# Minibinder replacements at the interface with a Vibrio WYL domain-containing protein

The target is a WYL domain-containing protein from Vibrio, or possibly one domain of it.

Target sequence: MALPTIREWSDEQRQVLNAVHTALLHNRMLKISSQVLQQEKALIEPLGLSVQCDALLLLFRLSGQHTIRTLALPLIDEASVSTFSFTYPTDFNVERFMREHAEIRASQI

Starting minibinder: SARAEVKRLLRRAEAIVRAMTELQRAGLPPIELLVRLHNFHHQFQQAERAIEEGGPDEERFARRLAELQREFDEFEREMEEYAREMFGGR

Predicted complex (target, then binder):
């Protein structure tokens, strides 16, 4: 709700979102750059999007890893669709994942 | 058949993605709709794969697929209303 409309996003932010959208649609791996990640050009499997608080989050796996991670889209400096495809996980569901992780955070008082 | 039904749902989802791409170029899609669209699309892909890999419990699968289809029909109506309001068909 607090996110601006896409018209108000910078050209760079719109390009990142467009690459994410394309990769999600076609189950393609995405190459991303972010200072939050230890890799300058990380190859990832994008799994979905979620809005939490006032942030748009990308849910993904680093190539070759099982752990699901999240990263806010503004923290992605660059993104491009790779030539590699992947198989979407059989039992993954964005809403269930976010609900389970919200419950974990709530219990950590 | 369940396979044919899932394929029809996937084709519908892909058509909406193409429309969303046009809205995105105009800077207009609400992010929440984009998020929901991808979630539906991936659920349909998972359903298709489950059928191809050995068939799930037929009754439970059919109930879940019918629920998903009803939710997607409502979502599609929301998308059509949004597109009409923003572009007016005018």
């Amino acid at each position: 709700m607090a996110l601006p409309t896409i018209r108000e996003w910078s050209d760079e932010q719109r390009q990142v979102l467009n690459a994410v959208h394309t990769a999600l649609l076609h189950n393609r791996m995405l190459k991303i750059s972010s200072q939050v990640l230890q890799q300058e050009k990380a190859l990832i499997e994008p799994l979905g999007l979620s809005v939490q608080c006032d942030a748009l989050l990308l849910l993904f796996r680093l190539s070759g890893q099982h752990t699901i991670r999240t990263l806010a889209l503004p923290l992605i400096d660059e993104a491009s669709v790779s030539t590699f495809s992947f198989t979407y996980p059989t039992d993954f569901n964005v809403e269930r994942f976010m609900r389970e992780h919200a419950e974990i955070r709530a219990s950590q008082i | 058949s369940a396979r044919a039904e899932v394929k029809r749902l996937l084709r519908r989802a892909e058509a909406i993605v193409r429309a969303m791409t046009e809205l995105q170029r105009a800077g207009l899609p609400p992010i929440e709709l984009l998020v929901r669209l991808h979630n539906f699309h991936h659920q349909f892909q998972q359903a298709e794969r489950a059928i191809e890999e050995g068939g799930p419990d037929e009754e439970r699968f059919a109930r879940r697929l019918a629920e998903l289809q009803r939710e997607f029909d409502e979502f599609e109506r929301e998308m059509e209303e949004y597109a009409r309001e923003m572009f007016g068909g005018r």

All structures and effects on binding described here are computed predictions, not measurements.

## The second helix and the rim of the site

The first step is L34W, and the predicted verdict is essentially unchanged binding. In the binder's second helix, L34 packs against target L17 and H21, while tryptophan keeps only H21. The larger ring brings no new partner, and the starting sequence remains the working design.

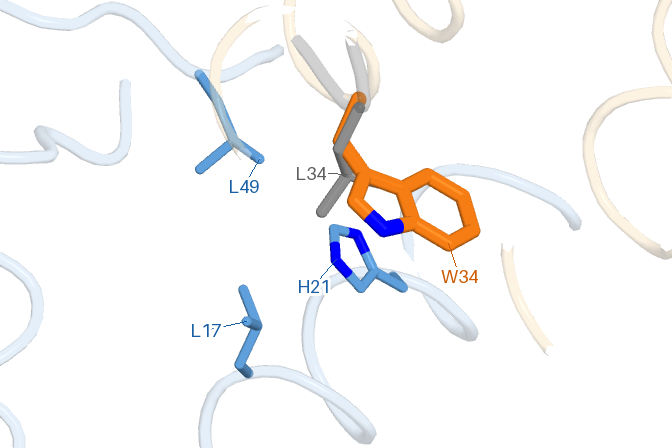
L34W beside target L17, H21 and L49, with the old side chain in gray, the new one in orange and target residues in blue. The close-ups each come from a single predicted structure, whose polar contacts are dashed; only those that persist from model to model count as bonds in the text.

Once Q46D is in the sequence, predicted affinity is far lower. Binder Q46, further along that helix, rests on target Y88 and hydrogen bonds to the loop backbone at P89, T90 and F92. With aspartate, the complex cannot be modelled reliably. This shorter, charged side chain cannot donate hydrogen bonds to backbone carbonyls, a plausible cause.

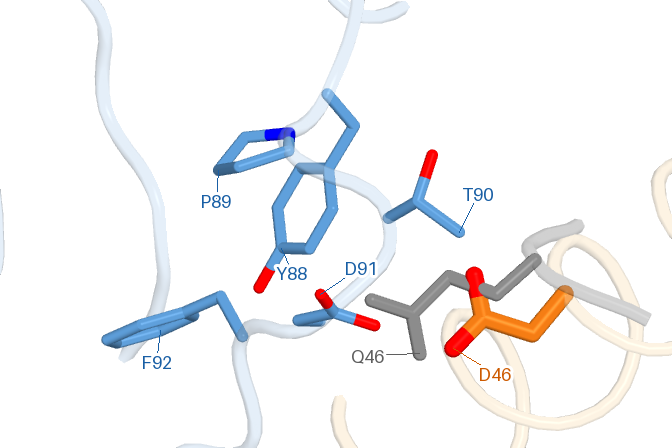
Q46D with target residues Y88 through F92.

The computed reading on I31E is a large loss in affinity. Binder I31, near the start of the second helix, packs against target W9 and L56, and the variant has no dependable binding arrangement. Placing a carboxylate among these nonpolar groups probably costs hydration with little in return.

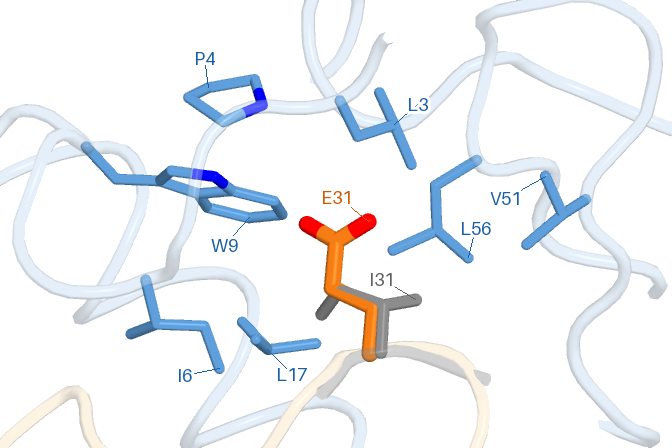
I31E, laid onto the earlier design's pose, near target I6, W9, V51 and L56.

For V17H, Q24S, G27W and R49S together, the predicted verdict is reduced binding. In the binder's first helix, H17 keeps target L25 and adds H21, but S24 gives up the hydrogen bond to target N18. In the following loop, W27 loses glycine's backbone hydrogen bond to target R7. In the second helix, S49 drops arginine's contacts with target T87, Y88 and T90. New contacts from binder L28 and H42 apparently fail to compensate, and no replacement can be blamed individually.

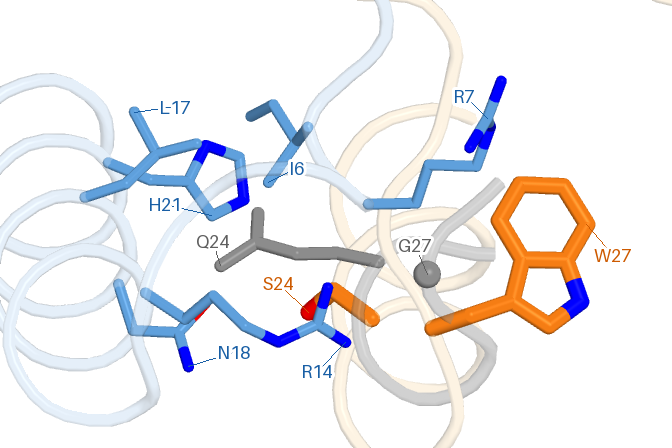
Q24S and G27W near target R7, R14, N18 and H21.

## Polar contacts along the second helix

With Q45N in place, modelled affinity is much lower. Binder Q45 hydrogen bonds to N27 in a target loop, whereas asparagine, one methylene shorter, makes no lasting contact. Binder Q24 also loses its bond to target N18, and binder R49 lets go of T87 and T90. The reach of Q45 may therefore help seat the whole binder.

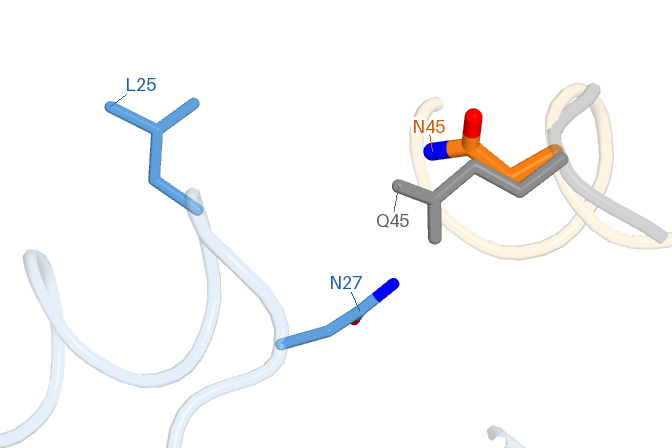
Q45N with target L25 and N27.

For N39H, the prediction indicates no real difference in affinity. Like asparagine, the binder's new histidine packs on target V94, and it adds a hydrogen bond to the backbone of target L49. Binder H42 and Q46 also gain contacts, yet these additions bring no clear benefit, and the working design keeps N39.

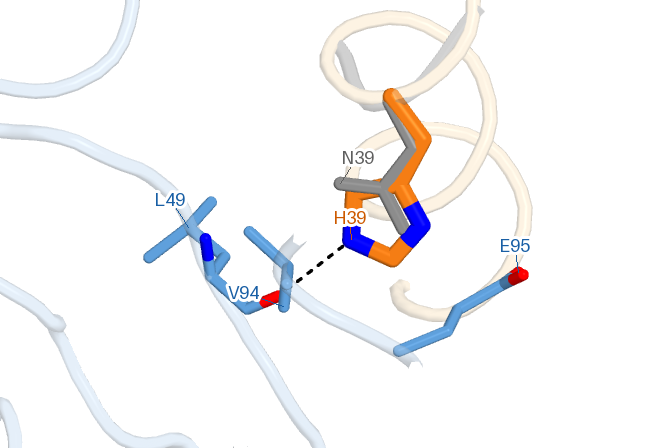
N39H with target L49, V94 and E95.

The computed verdict on N39M is greatly reduced binding. The original contact with target V94 might seem to invite a nonpolar side chain, but methionine leaves the binder without a credible placement. Since asparagine and histidine both serve, this position may need a polar group.

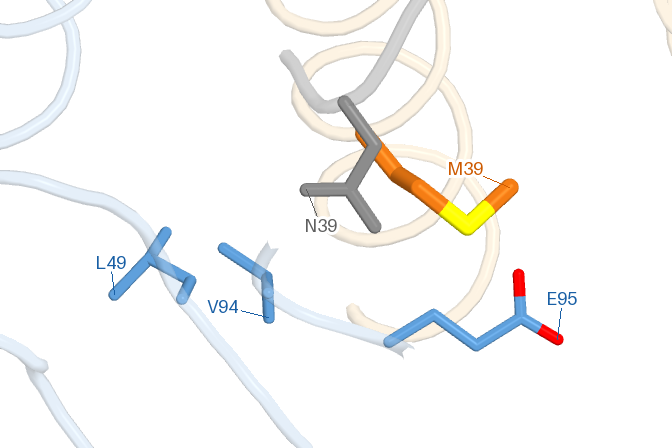
N39M with target L49, V94 and E95.

Once Q46N is introduced, expected affinity is lower. Asparagine retains the amide but only grazes target Y88, P89, D91 and F92, without glutamine's backbone hydrogen bonds. The complex still forms in the prediction, unlike with aspartate, suggesting that both the amide and its reach matter.

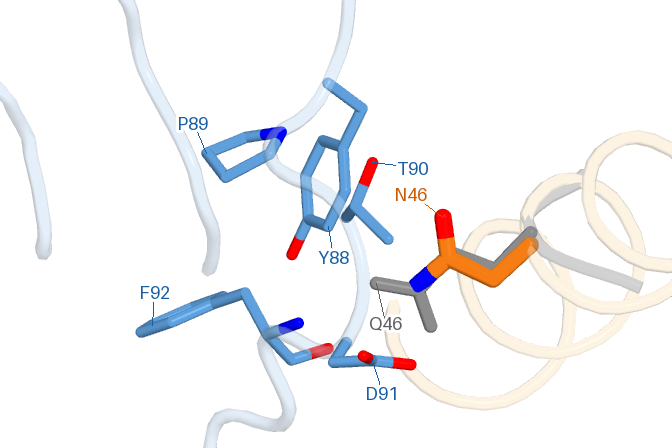
Q46N with target residues Y88 through F92.

The combination of L28N, L34F, H38N and Q45K reads as a large predicted loss in affinity. Binder N28, in the loop, adds a hydrogen bond to the backbone of target R7, while F34 keeps target H21 but loses L17. Binder H38 hydrogen bonds to target H21 and packs on H21 and L24, which asparagine merely brushes. Binder K45 trades target N27 for the backbone of L25. The losses along the second helix probably dominate, though their shares cannot be separated.

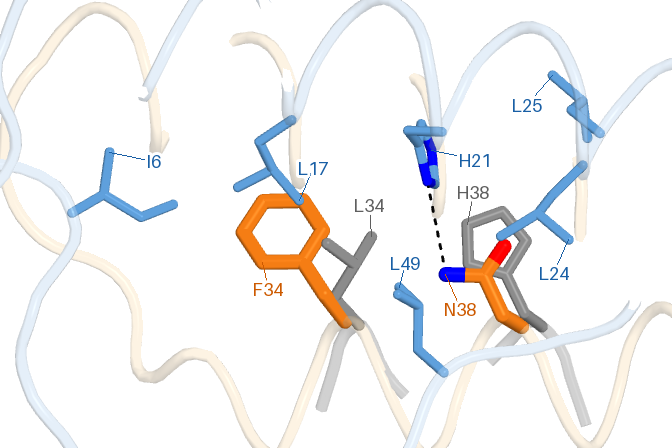
H38N and L34F near target L17, H21, L24 and L49.

## The connecting loop and the ends of the second helix

The verdict on G27I is weaker predicted binding. Binder G27 forms a backbone hydrogen bond with target R7, while isoleucine holds no stable contact. As with tryptophan earlier, the bond disappears, suggesting that the loop needs a conformation that is easier for glycine. New contacts from binder L28 and H42 do not offset this.

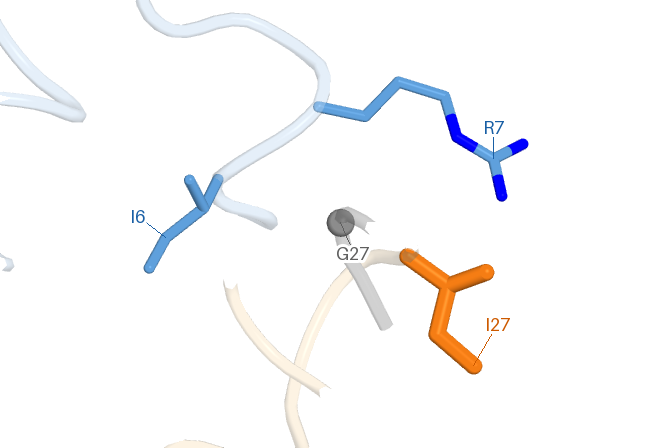
G27I with target I6 and R7.

Once A26L, L28M, I31L and R49H are all present, computed affinity is lower. Binder L26, at the end of the first helix, finds no partner, and M28 loosens the packing on target R7. Binder L31 keeps target W9 but exchanges L56 for I6. Binder H49 only skims target T90, losing arginine's hydrogen bonds. Any of these changes could contribute.

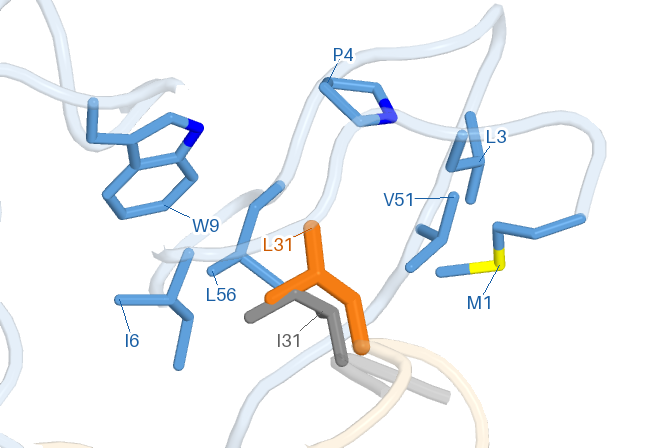
I31L with target I6, W9, V51 and L56.

The prediction for Q46E points to a large loss in affinity, and no reliable complex emerges. Glutamate matches the length of binder Q46, so reach alone cannot account for its hold on the backbone of target P89, T90 and F92. Together, the replacements here suggest a need for a neutral hydrogen bond donor at glutamine's length.

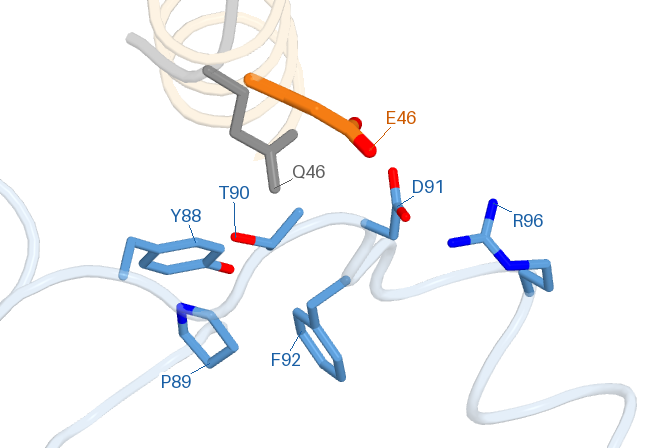
Q46E with target Y88 through F92 and R96.

For I31N, the modelled verdict is sharply reduced binding. As with glutamate, the binder has no convincing position on the target. Asparagine is uncharged, so the shared problem is probably the loss of nonpolar packing against target W9 and L56.

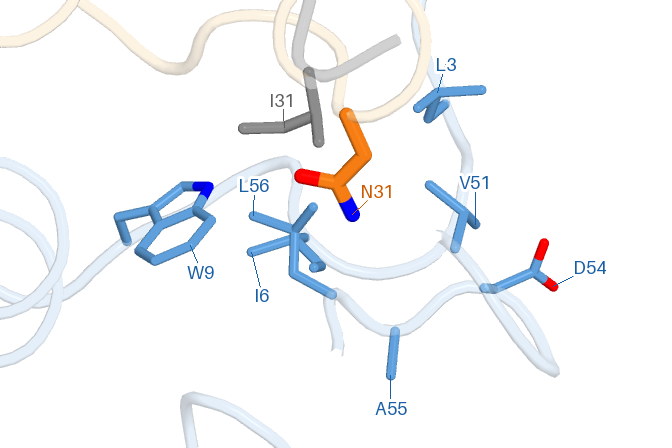
I31N near target I6, W9, V51 and L56.

With P29A in the sequence, predicted affinity is higher. Proline in the binder's loop packs on target I6, while alanine only lightly meets P4, T5 and I6. Binder L34 also loses target H21, and binder R49 loses T87. The contacts do not explain the gain, although removing proline frees a backbone NH and relaxes the loop. P29A enters the working design.

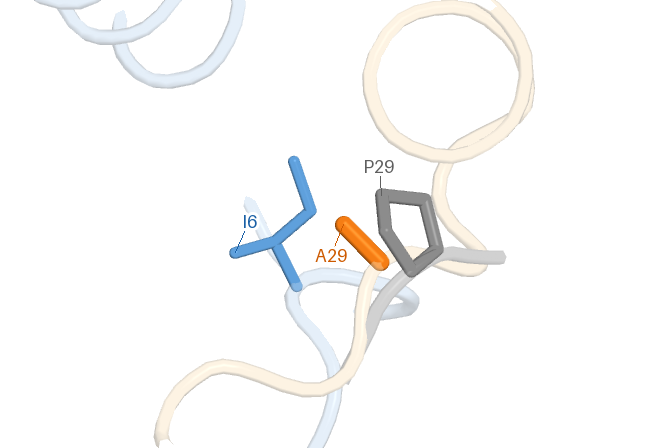
P29A beside target I6.

## The face of the target's H21 helix and its neighbours

The computed reading on H42R is a loss in affinity. In the binder's second helix, H42 hydrogen bonds to the backbone of target L24 and packs on L24 and Y88. Arginine keeps that bond and the Y88 contact but loses the L24 packing. It also bonds to target N27 while binder Q45 stops doing so, so the new bond may merely replace an existing one.

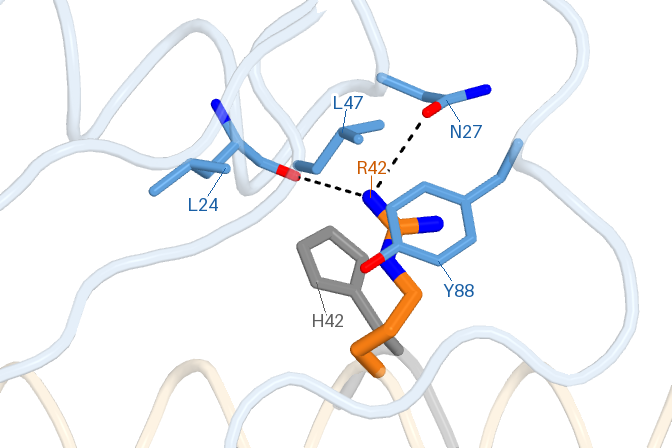
H42R with target L24, N27, L47 and Y88.

The predicted verdict on Q24L is improved binding. In the working design, binder Q24 packs on target L17 and N18 and hydrogen bonds to N18. Leucine abandons N18 and lies against target L17 and H21. Binder T21 loses packing on H21, but the G27 bond to target R7 and the I31 contact with target W9 return. Nonpolar coverage of this helix seems worth more than an exposed hydrogen bond, and Q24L is carried forward.

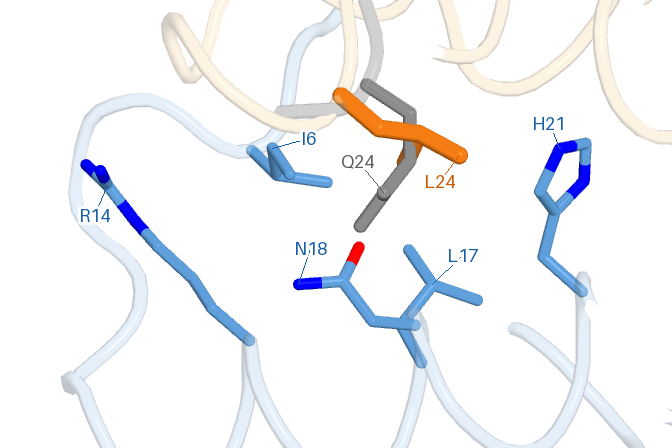
Q24L with target R14, L17, N18 and H21.

Once H38F is added, expected affinity is far lower. Binder H38 hydrogen bonds to target H21 and packs on H21, L24 and L25. Phenylalanine packs on target L17 and H21 but cannot form that bond. Binder T21 loses its own bond to H21, and binder V17 leaves target L25. Contacts appear elsewhere, but the polar pairing around H21 seems to matter more for seating both helices.

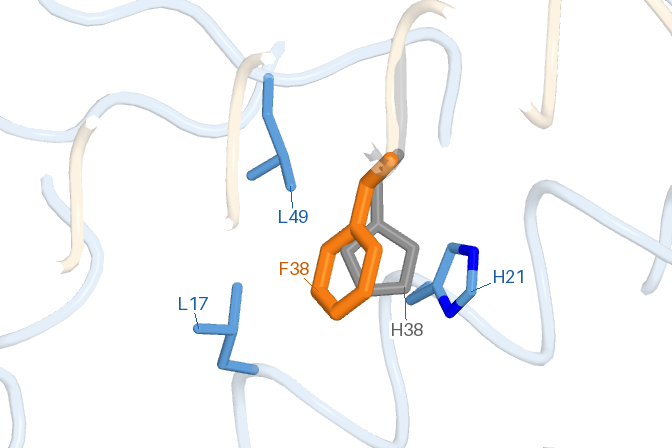
H38F near target L17, H21 and L49, with the old binder laid onto the new pose.

Taken together, A19I, V35A, N39H and E81A read as a predicted gain in affinity. Binder positions 19 and 81, in the first and third helices, have no sustained target contact before or after. Binder A35 keeps target L49 but releases S50, and H39 packs on target E95, which asparagine only approached. Binder A29 now forms a backbone hydrogen bond with target I6, using a backbone that proline had constrained. Binder H42 adds a bond to target N27, and I31 shifts from target T5, I6 and W9 to V51. N39H alone made little difference in the starting sequence, and no replacement is isolated here. All four join the working design.

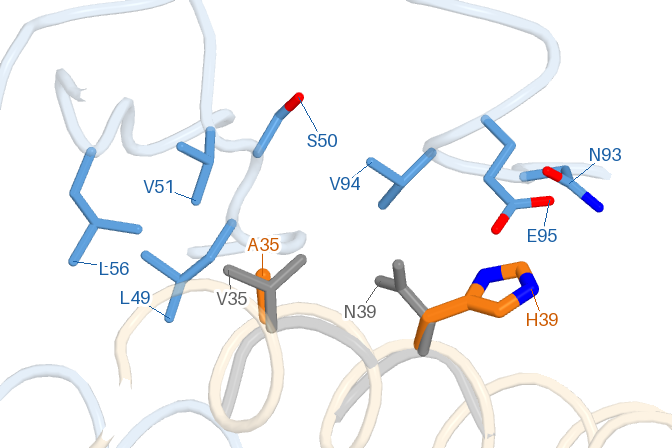
V35A and N39H near target L49, S50, V51, V94 and E95.

The computed verdict on H42W is reduced binding. The binder's tryptophan packs on target Y88, F92 and N93 but loses histidine's contacts with L24 and N27. Binder Q45 also loses target N27, and Q46 loses Y88 and its bond to P89. The bulky ring probably displaces these neighbours, outweighing small gains at binder positions 35 and 39. The working design keeps H42.

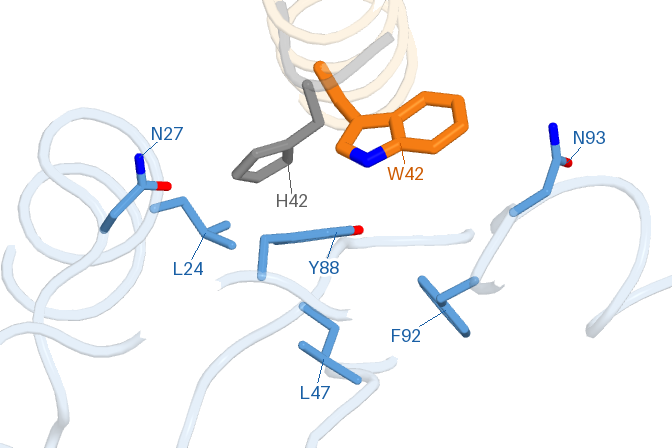
H42W with target L24, N27, Y88, F92 and N93.

## The resulting interface

The best design carries A19I, Q24L, P29A, V35A, N39H and E81A. Its predicted binding is far better than that of the starting sequence, and its interface is modelled with confidence.

Final minibinder: SARAEVKRLLRRAEAIVRIMTELLRAGLAPIELLARLHHFHHQFQQAERAIEEGGPDEERFARRLAELQREFDEFEREMEAYAREMFGGR

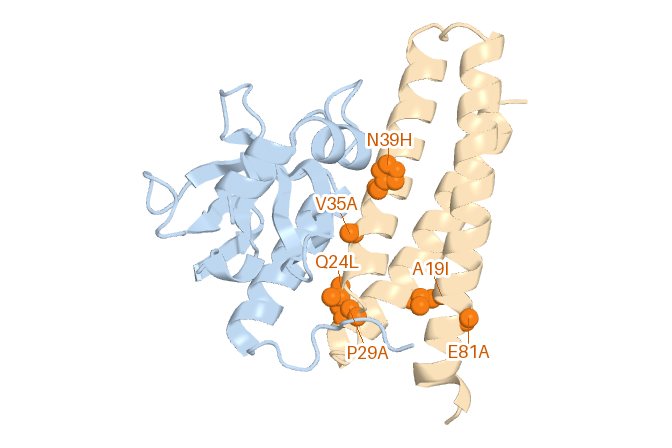
The whole final complex, with the target in pale blue, the binder in pale orange and side chains that differ from the start as orange spheres.

The predictions favor a binder whose second helix presents precisely sized polar side chains. Binder H38, supported by T21, pairs with target H21, and binder H42 fits between target L24, N27 and Y88. Glutamine suits binder position 45, where it reaches target N27, and position 46, where it bonds to the backbone of target P89, T90 and F92.

Nonpolar side chains are favored at binder position 31, where isoleucine ends up against target P4, V51 and L56, and at position 24, where leucine covers target L17 and H21. Binder L34 and A35 add packing on target L49. In the loop, the predictions favor G27 and A29, whose backbones pair with target R7 and I6, while binder P30, L33 and Y82 gather around target L3. Binder position 39 accepts asparagine or histidine.

In the binder, the predictions disfavor polar residues at position 31, shorter amides at 45 or 46, and acids at 46. They also argue against phenylalanine at 38, methionine at 39, arginine or tryptophan at 42, and bulky residues at 27.